The target is the flagellar protein FliJ from Betaproteobacteria.

Target sequence: MSTPQAVQRLELMLRLRQSDVDKQETVVRDKHQLTQRYQKNISRMESLCQHLGASAVPHPALAINAGAFKHSLLNLISLQKQDLALGDADLAVARKDLLAAVSRREVMDKLGAAERMALQMQRERALQKQSDETATQAYLRRRADA

Starting minibinder sequence: MSSAETTNAKVDRFFELLDQIQAIGARAARERGEEPAFPLPLPVDEDGSVVVTYEAVPAPDEDEGPRFSFTIEDPDDQARVRELFDRLLAVA

A model of the two together, with the target as the first chain:
């Protein structure tokens, strides 16, 4: 039997599930922003490395500085690629958790909609029955008076 | 501090220092009436100090990628670029 209190309870539970989804969406967004930052940094550093040639240079000090600069970049690239790999794994877990939260919200949404529909149909059947009884009594009164 | 946060700080510092060097070089190029060269460092002079004649040495046969140079004649700017470059190399 559907009641207004049961509908209200399911609506509260739906809001709680939506809050869980919202929290998990924030987690995913934050982790995704981190991986995007890592990818952007790697791309910038790799672009600089591609502009550093391996050809002989006439000044040994220039060659030493170019080599030292490239070694600094390669070290940072390696470190950031390690962070990206861990971040991608962490993001994948967060996305799976988001899908689970969305699924729980969808179940609650369907339960709430079914309860509201049942309550509405229950009220409509009661109203129709009352209307039919009223018409029957009016008809019976008219025949009796007659 | 997580390792990823430490690496991000290093990368941010690296590019901050590089941007400062490039800004000094670009200003110096404009003061000489030259178009600023993009944006790569940087010869160090032959005695180990930064002589701030920034030039990517031209390859005679031009088989390398883009060349970058600018000349810094102001001694204060030269000292500043040397300090920044040493810090840049120390980031990693």
């Amino acid at each position: 039997m559907s009641t207004p209190q049961a509908v209200q309870r399911l609506e509260l539970m739906l809001r709680l599930r939506q809050s869980d989804v919202d929290k998990q969406e924030t987690v995913v967004r934050d982790k995704h922003q981190l991986t995007q930052r890592y990818q952007k940094n790697i791309s910038r550093m790799e672009s600089l490395c591609q502009h550093l040639g391996a050809s002989a240079v006439p000044h040994p000090a220039l060659a030493i500085n170019a080599g030292a600069f490239k070694h600094s970049l390669l070290n940072l690239i390696s470190l950031q690629k390690q962070d990206l790999a861990l971040g991608d794994a962490d993001l994948a877990v967060a996305r799976k958790d988001l899908l689970a939260a969305v699924s729980r919200r969808e179940v609650m949404d369907k339960l709430g909609a079914a309860e509201r529909m049942a309550l509405q149909m229950q009220r409509e059947r009661a109203l129709q029955k009352q209307s039919d009884e009223t018409a029957t009594q009016a008809y019976l009164r008219r025949r009796a008076d007659a | 501090m997580s390792s990823a946060e430490t690496t991000n700080a290093k990368v941010d510092r690296f590019f901050e220092l590089l941007d400062q060097i490039q800004a000094i070089g670009a200003r110096a190029a404009r003061e000489r009436g030259e178009e600023p060269a993009f944006p790569l460092p940087l010869p160090v002079d032959e005695d180990g100090s930064v002589v701030v004649t920034y030039e990517a040495v031209p390859a005679p046969d031009e088989d390398e990628g883009p060349r970058f140079s600018f000349t810094i004649e102001d001694p204060d700017d030269q000292a500043r670029v040397r300090e920044l470059f040493d810090r840049l190399l120390a980031v990693a």

All structures and effects on binding described here are computed predictions, not measurements.

Once Asp63Tyr/Glu64Lys is introduced, the binder is predicted to hold the target about as before. Both positions lie in a binder loop, and neither keeps a steady contact with the target before or after the change. The pose shifts, letting binder Ser3 hydrogen-bond to target Asp83 and binder Ala4 rest on target Tyr38, with no evident benefit. The starting design remains the parent sequence.

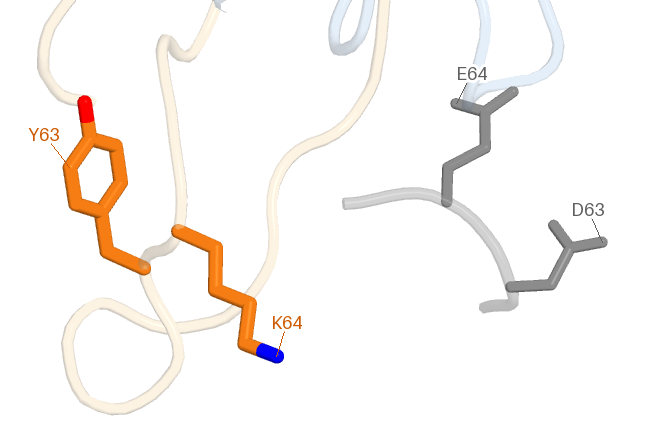
Asp63Tyr/Glu64Lys, with the old binder laid onto the new pose, old side chains in gray and new ones in orange; target residues, blue in close-ups, are too distant to be drawn here. In every panel, a dashed line is a polar contact in that particular model; the text goes by what most predictions agree on, which may be fewer bonds.

With Glu64Lys alone, the predicted affinity stays about where it was. The lysine just grazes target Ser55 and Ala56, and a shift in pose again brings binder Ala4 against target Tyr38. This loop position seems too peripheral for its charge to matter, and the substitution is not kept.

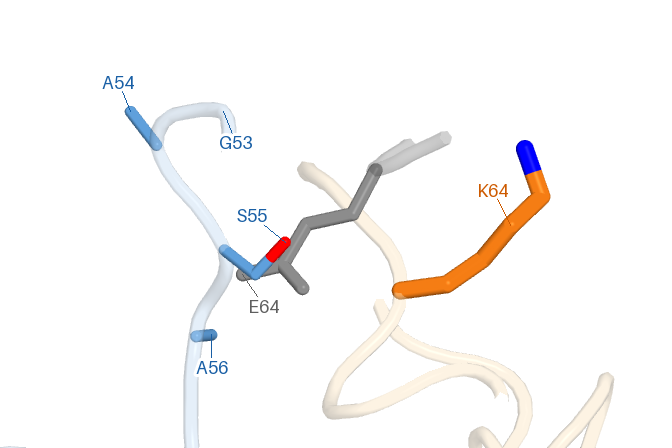
Glu64Lys, with target Gly53, Ala54, Ser55 and Ala56.

Predicted affinity after Leu89His is reduced. Leu89, in the binder's second helix, sits against target Ala68, a small nonpolar side chain that plausibly suits leucine better than a polar ring. The variant cannot be placed reliably on the target, so the histidine's contacts are unknown. Leu89 stays.

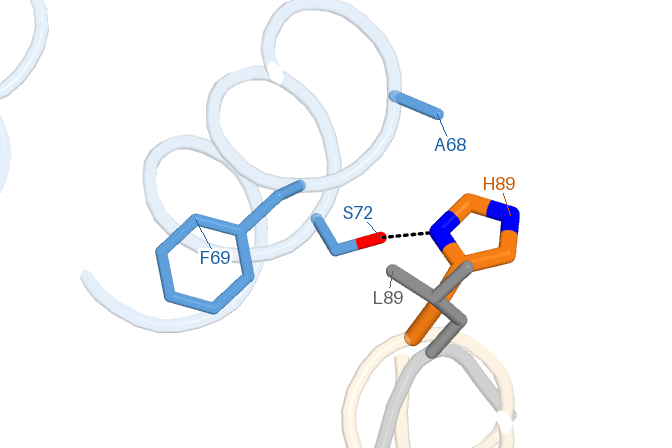
Leu89His, with target Ala68, Phe69 and Ser72.

Binding-wise, the Val11Ala variant is predicted to be impaired. Valine, in the binder's first helix, touches target Asn41 and Met45, whereas alanine reaches only Asn41. As the pose shifts, binder Thr7 trades its packing against target Gln80 for Asp83, and binder Phe15 leaves target Leu48. The smaller side chain probably leaves this spot underfilled, and the variant is dropped.

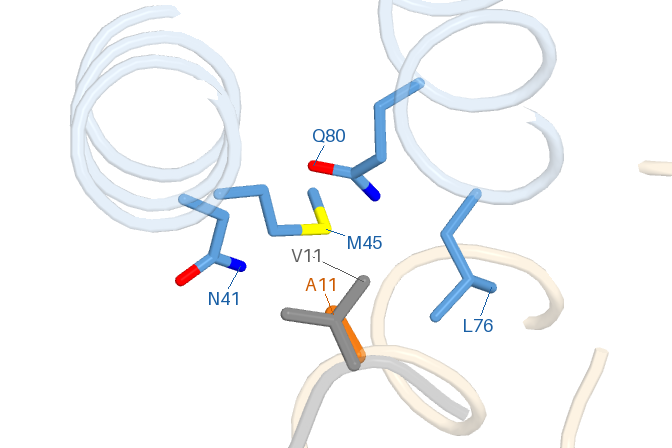
Val11Ala, with target Asn41, Met45, Leu76 and Gln80.

If the binder is given Pro66Ser, it is expected to bind about as strongly. The loop proline leans on target His51, while serine finds no lasting partner in the shifted pose. The proline's contact therefore appears to contribute little. The parent sequence is unchanged.

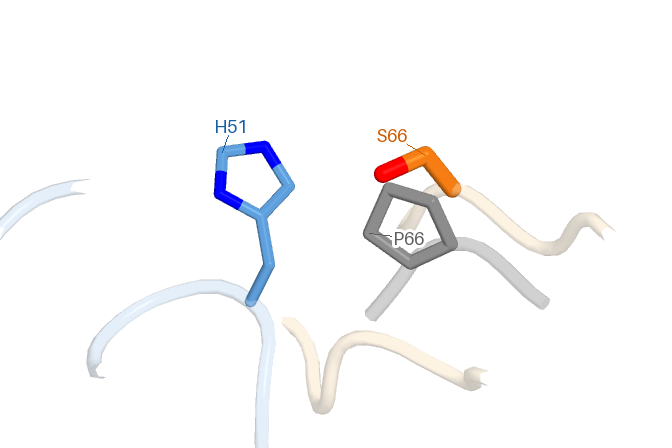
Pro66Ser, with target His51.

Once Phe85Tyr/Leu89Gln is introduced, the binder is predicted to hold the target more loosely. In the parent sequence, these second-helix residues lie against target Asn65 and Ala68, respectively. Both substitutions add polarity to a hydrophobic face, which may explain the loss, but the modelled pose is too uncertain to show new contacts and the two effects cannot be separated. Neither is kept.

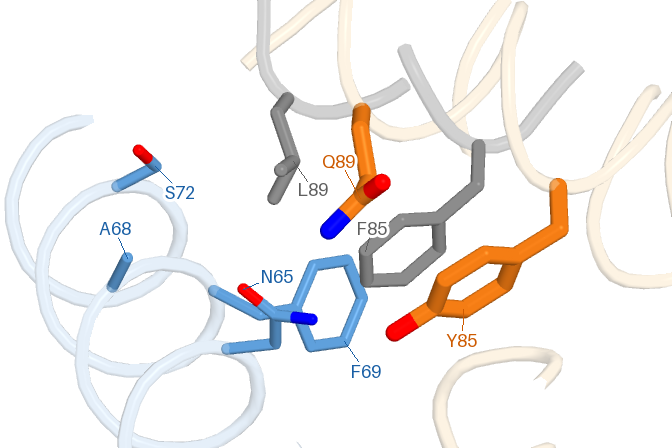
Phe85Tyr/Leu89Gln, with target Asn65, Ala68, Phe69 and Ser72.

With Asn8His, the computed affinity falls. Asn8, in the binder's first helix, packs against target Arg37 and Tyr38 and hydrogen-bonds to target Gln80. Histidine keeps the packing but loses the bond, and the pose shifts. It seems to give up a polar interaction without offering anything in return, so it is not carried forward.

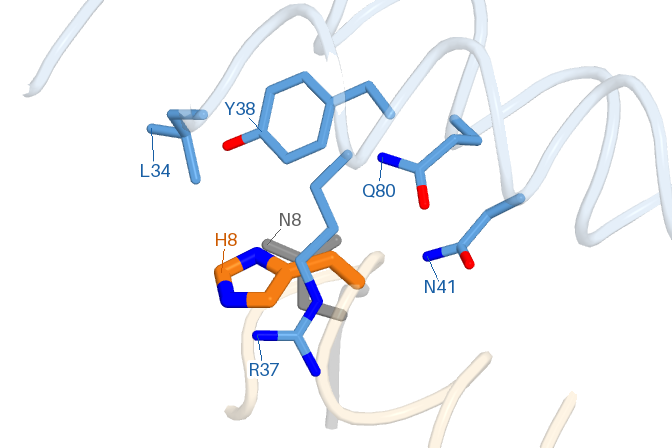
Asn8His, with target Leu34, Arg37, Tyr38, Asn41 and Gln80.

Predicted affinity after Asp63Thr is essentially unchanged. Neither side chain engages the target steadily from this binder loop, as was also true of tyrosine. A shift in pose brings binder Leu42 onto target Phe69 to no clear effect, and the parent sequence stands.

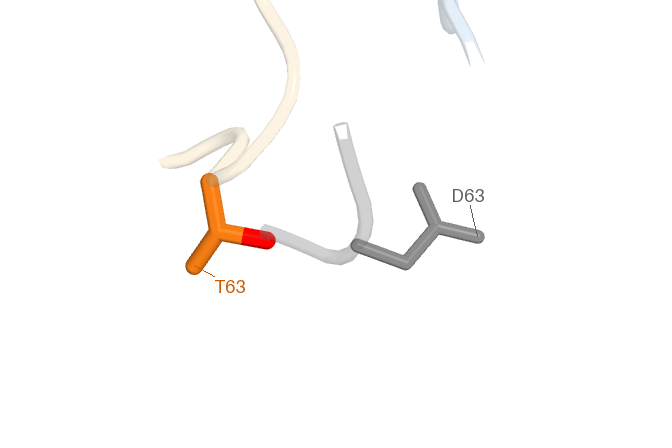
Asp63Thr, with the old binder laid onto the new pose and no target residue near enough to draw.

In terms of binding, the Ala4Asn/Phe85Asn variant is modelled as impaired. The pose shifts, and position 4 in the binder's first helix loses its contact with target Asp83. Binder Asn85 hydrogen-bonds to target Asn65, against which the phenylalanine ring used to lie. That bond may be a poor exchange for a broad nonpolar surface, although either substitution could be responsible. Both are discarded.

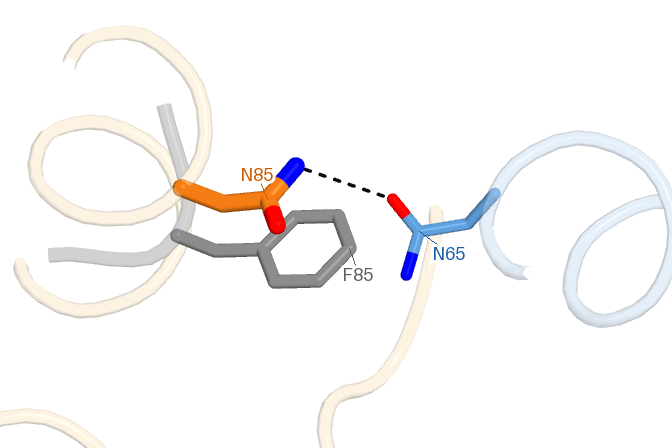
Phe85Asn, with target Asn65.

If the binder carries Val11Ile, it is expected to bind more strongly. Isoleucine retains the contacts with target Asn41 and Met45 and extends to target Leu76 and Gln80, although binder Asn8 slips off target Tyr38. Alanine, valine and isoleucine form a consistent series, suggesting that this site rewards fuller hydrophobic filling over that size range. The variant becomes the parent sequence.

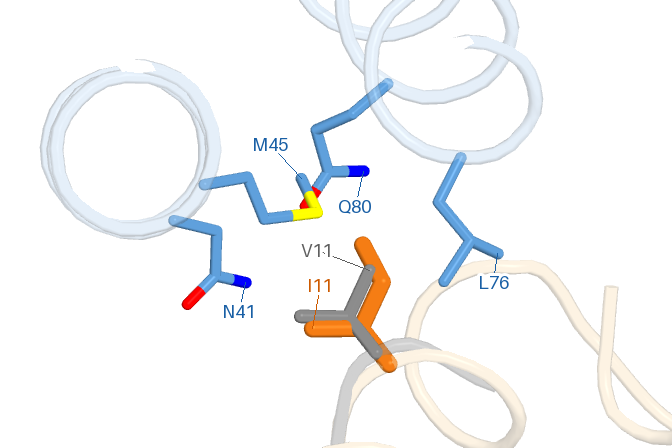
Val11Ile, with target Asn41, Met45, Leu76 and Gln80.

Once Val51Ile/Ala92Asn is added, the binder is predicted to bind much as before. The pose shifts, and position 51 in the binder's second strand loses a faint contact with target Leu62. At the binder's C-terminus, Ala92 rests on target Ser72 and Leu76. Asparagine there hydrogen-bonds to target Asn75 and to both the backbone and side chain of Ser72, while packing against Asn75 and Leu76. These bonds may do little more than replace bonds to water. Neither substitution is kept.

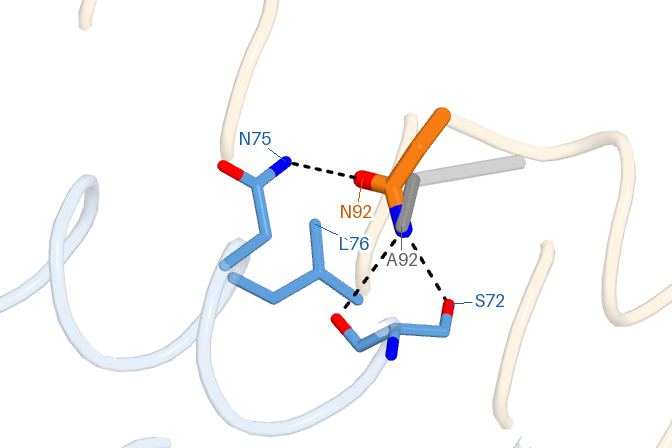
Ala92Asn, with target Ser72, Asn75 and Leu76.

With Asn8Leu/Thr53Leu, the predicted affinity rises. Binder Leu8 gives up the hydrogen bond to target Gln80 and lies against target Arg37 and Tyr38, whose aliphatic stem and aromatic ring may suit leucine better than they did histidine. Leu53, in the binder's second strand, brushes target Pro58 and Leu62, where threonine had no stable contact. Binder Leu18, Leu40 and Val51 gain contacts with target Leu48, Phe69 and Leu62, respectively, while binder Phe15 leaves Leu48. Broader nonpolar packing is a likely explanation, but neither substitution can be credited alone. Both join Ile11 in the parent sequence.

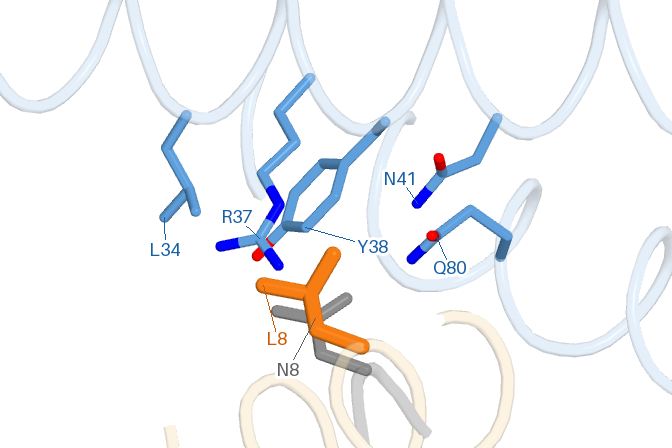
Asn8Leu, with target Leu34, Arg37, Tyr38, Asn41 and Gln80.

Computed affinity after Phe15Ile/Leu42Lys is greatly reduced. Phe15, in the binder's first helix, covers target Arg44 and Met45, whereas isoleucine only skims Asn41 and Arg44. Leu42, in the binder's first strand, touches target Ala66, a contact that lysine gives up. The shifted pose also separates binder Leu18 from target Leu48 and binder Phe38 from target His51, and breaks the hydrogen bond from the backbone of binder Pro43 to target Asn65. Two patches are disturbed at once, so the share of each is unclear. The variant is dropped.

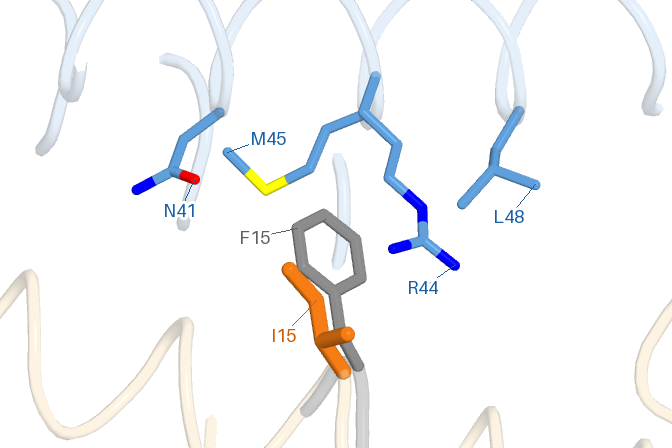
Phe15Ile, with target Asn41, Arg44, Met45 and Leu48.

Binding-wise, the Phe85His variant is predicted to be severely impaired. In the current parent sequence, Phe85 touches both Asn65 and Phe69 of the target, and histidine retains only Asn65. The pose shifts, and binder Leu18, Leu42 and Val51 lose target Leu48, Ala66 and Leu62, respectively. This single substitution isolates position 85 and suggests that a nonpolar ring there helps seat the wider interface, in line with the earlier variants containing tyrosine or asparagine. Phe85 stays.

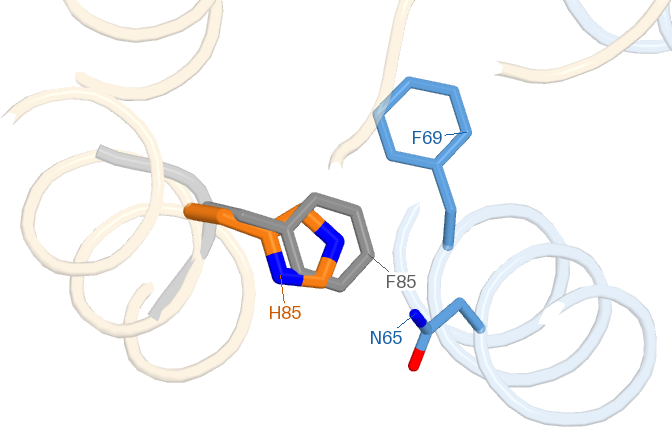
Phe85His, with target Asn65 and Phe69.

If the binder is given Ser3Lys/Phe14Ile, it is expected to bind less strongly. Both positions belong to its first helix. Position 3 merely swaps a glancing contact with target Asp83 for one with Leu79. Binder Phe14 spans target Phe69, Leu73 and Leu76, while isoleucine reaches only Phe69. In the shifted pose, binder Pro43 and Leu89 gain packing, but binder Thr7 and Val51 lose some, and the Pro43 backbone bond breaks. Losing the large ring is the likelier cause, though it is not tested alone. Neither substitution is kept.

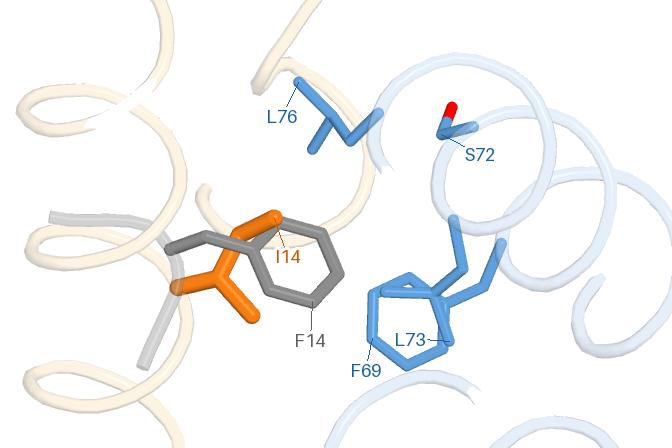
Phe14Ile, with target Phe69, Ser72, Leu73 and Leu76.

Once Leu8Asp/Phe38Gln is introduced, the binder is predicted to hold the target more loosely. Binder Asp8 still lies against target Arg37 and Tyr38, adding a salt bridge to Arg37 and a hydrogen bond to Gln80, but it also sits near the like charge of target Asp83. In a binder loop, Gln38 loses the phenylalanine's contacts with target Leu48 and His51. The pose shifts, taking binder Leu18 off target Leu48 and binder Leu40 off target Phe69, while binder Phe15 regains Leu48. Repulsion, lost packing or both may outweigh the new polar bonds, and the parent sequence is retained.

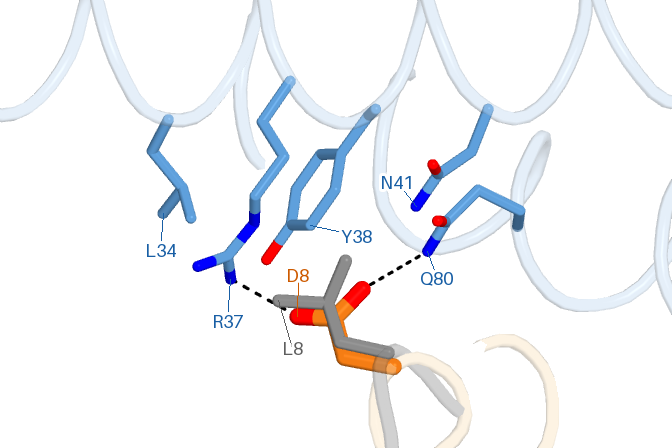
Leu8Asp, with target Leu34, Arg37, Tyr38, Asn41 and Gln80.

The best design overall carries Asn8Leu/Val11Ile/Thr53Leu. It is predicted to bind far better than the starting design, and its interface is modelled with confidence.

Final sequence: MSSAETTLAKIDRFFELLDQIQAIGARAARERGEEPAFPLPLPVDEDGSVVVLYEAVPAPDEDEGPRFSFTIEDPDDQARVRELFDRLLAVA

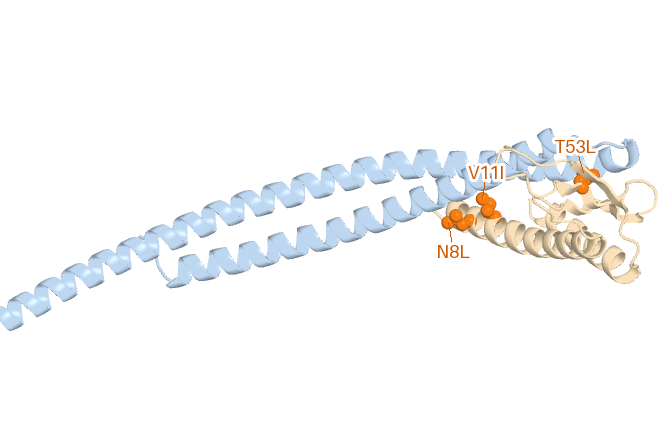
The whole final complex, with the target in pale blue, the binder in pale orange and the side chains of Asn8Leu/Val11Ile/Thr53Leu as orange spheres.

The predictions favor a binder that covers the helical surface of FliJ with well-fitted hydrophobic side chains. Target Phe69 is the hub, surrounded by binder Phe14, Leu18, Leu40, Phe85 and Leu88. Single substitutions give the clearest support for phenylalanine at binder position 85, leucine at 89 against target Ala68, and isoleucine at 11 reaching from target Met45 to Leu76. Paired substitutions suggest, less firmly, keeping aromatic rings at binder positions 14, 15 and 38 and leucines at 8, 42 and 53. This packing is accompanied by salt bridges from binder Asp12 and Asp19 to target Arg37 and Arg44, respectively, and by the backbone bond from binder Pro43 to target Asn65, none of them tested directly.

The predictions disfavor shrinking the central hydrophobic side chains or making them polar, even when new hydrogen bonds form, and they suggest caution with a negative charge at binder position 8, near target Asp83. The substitutions tried at binder loop positions 63, 64 and 66, and the pair at 51 and 92, make little difference to predicted binding.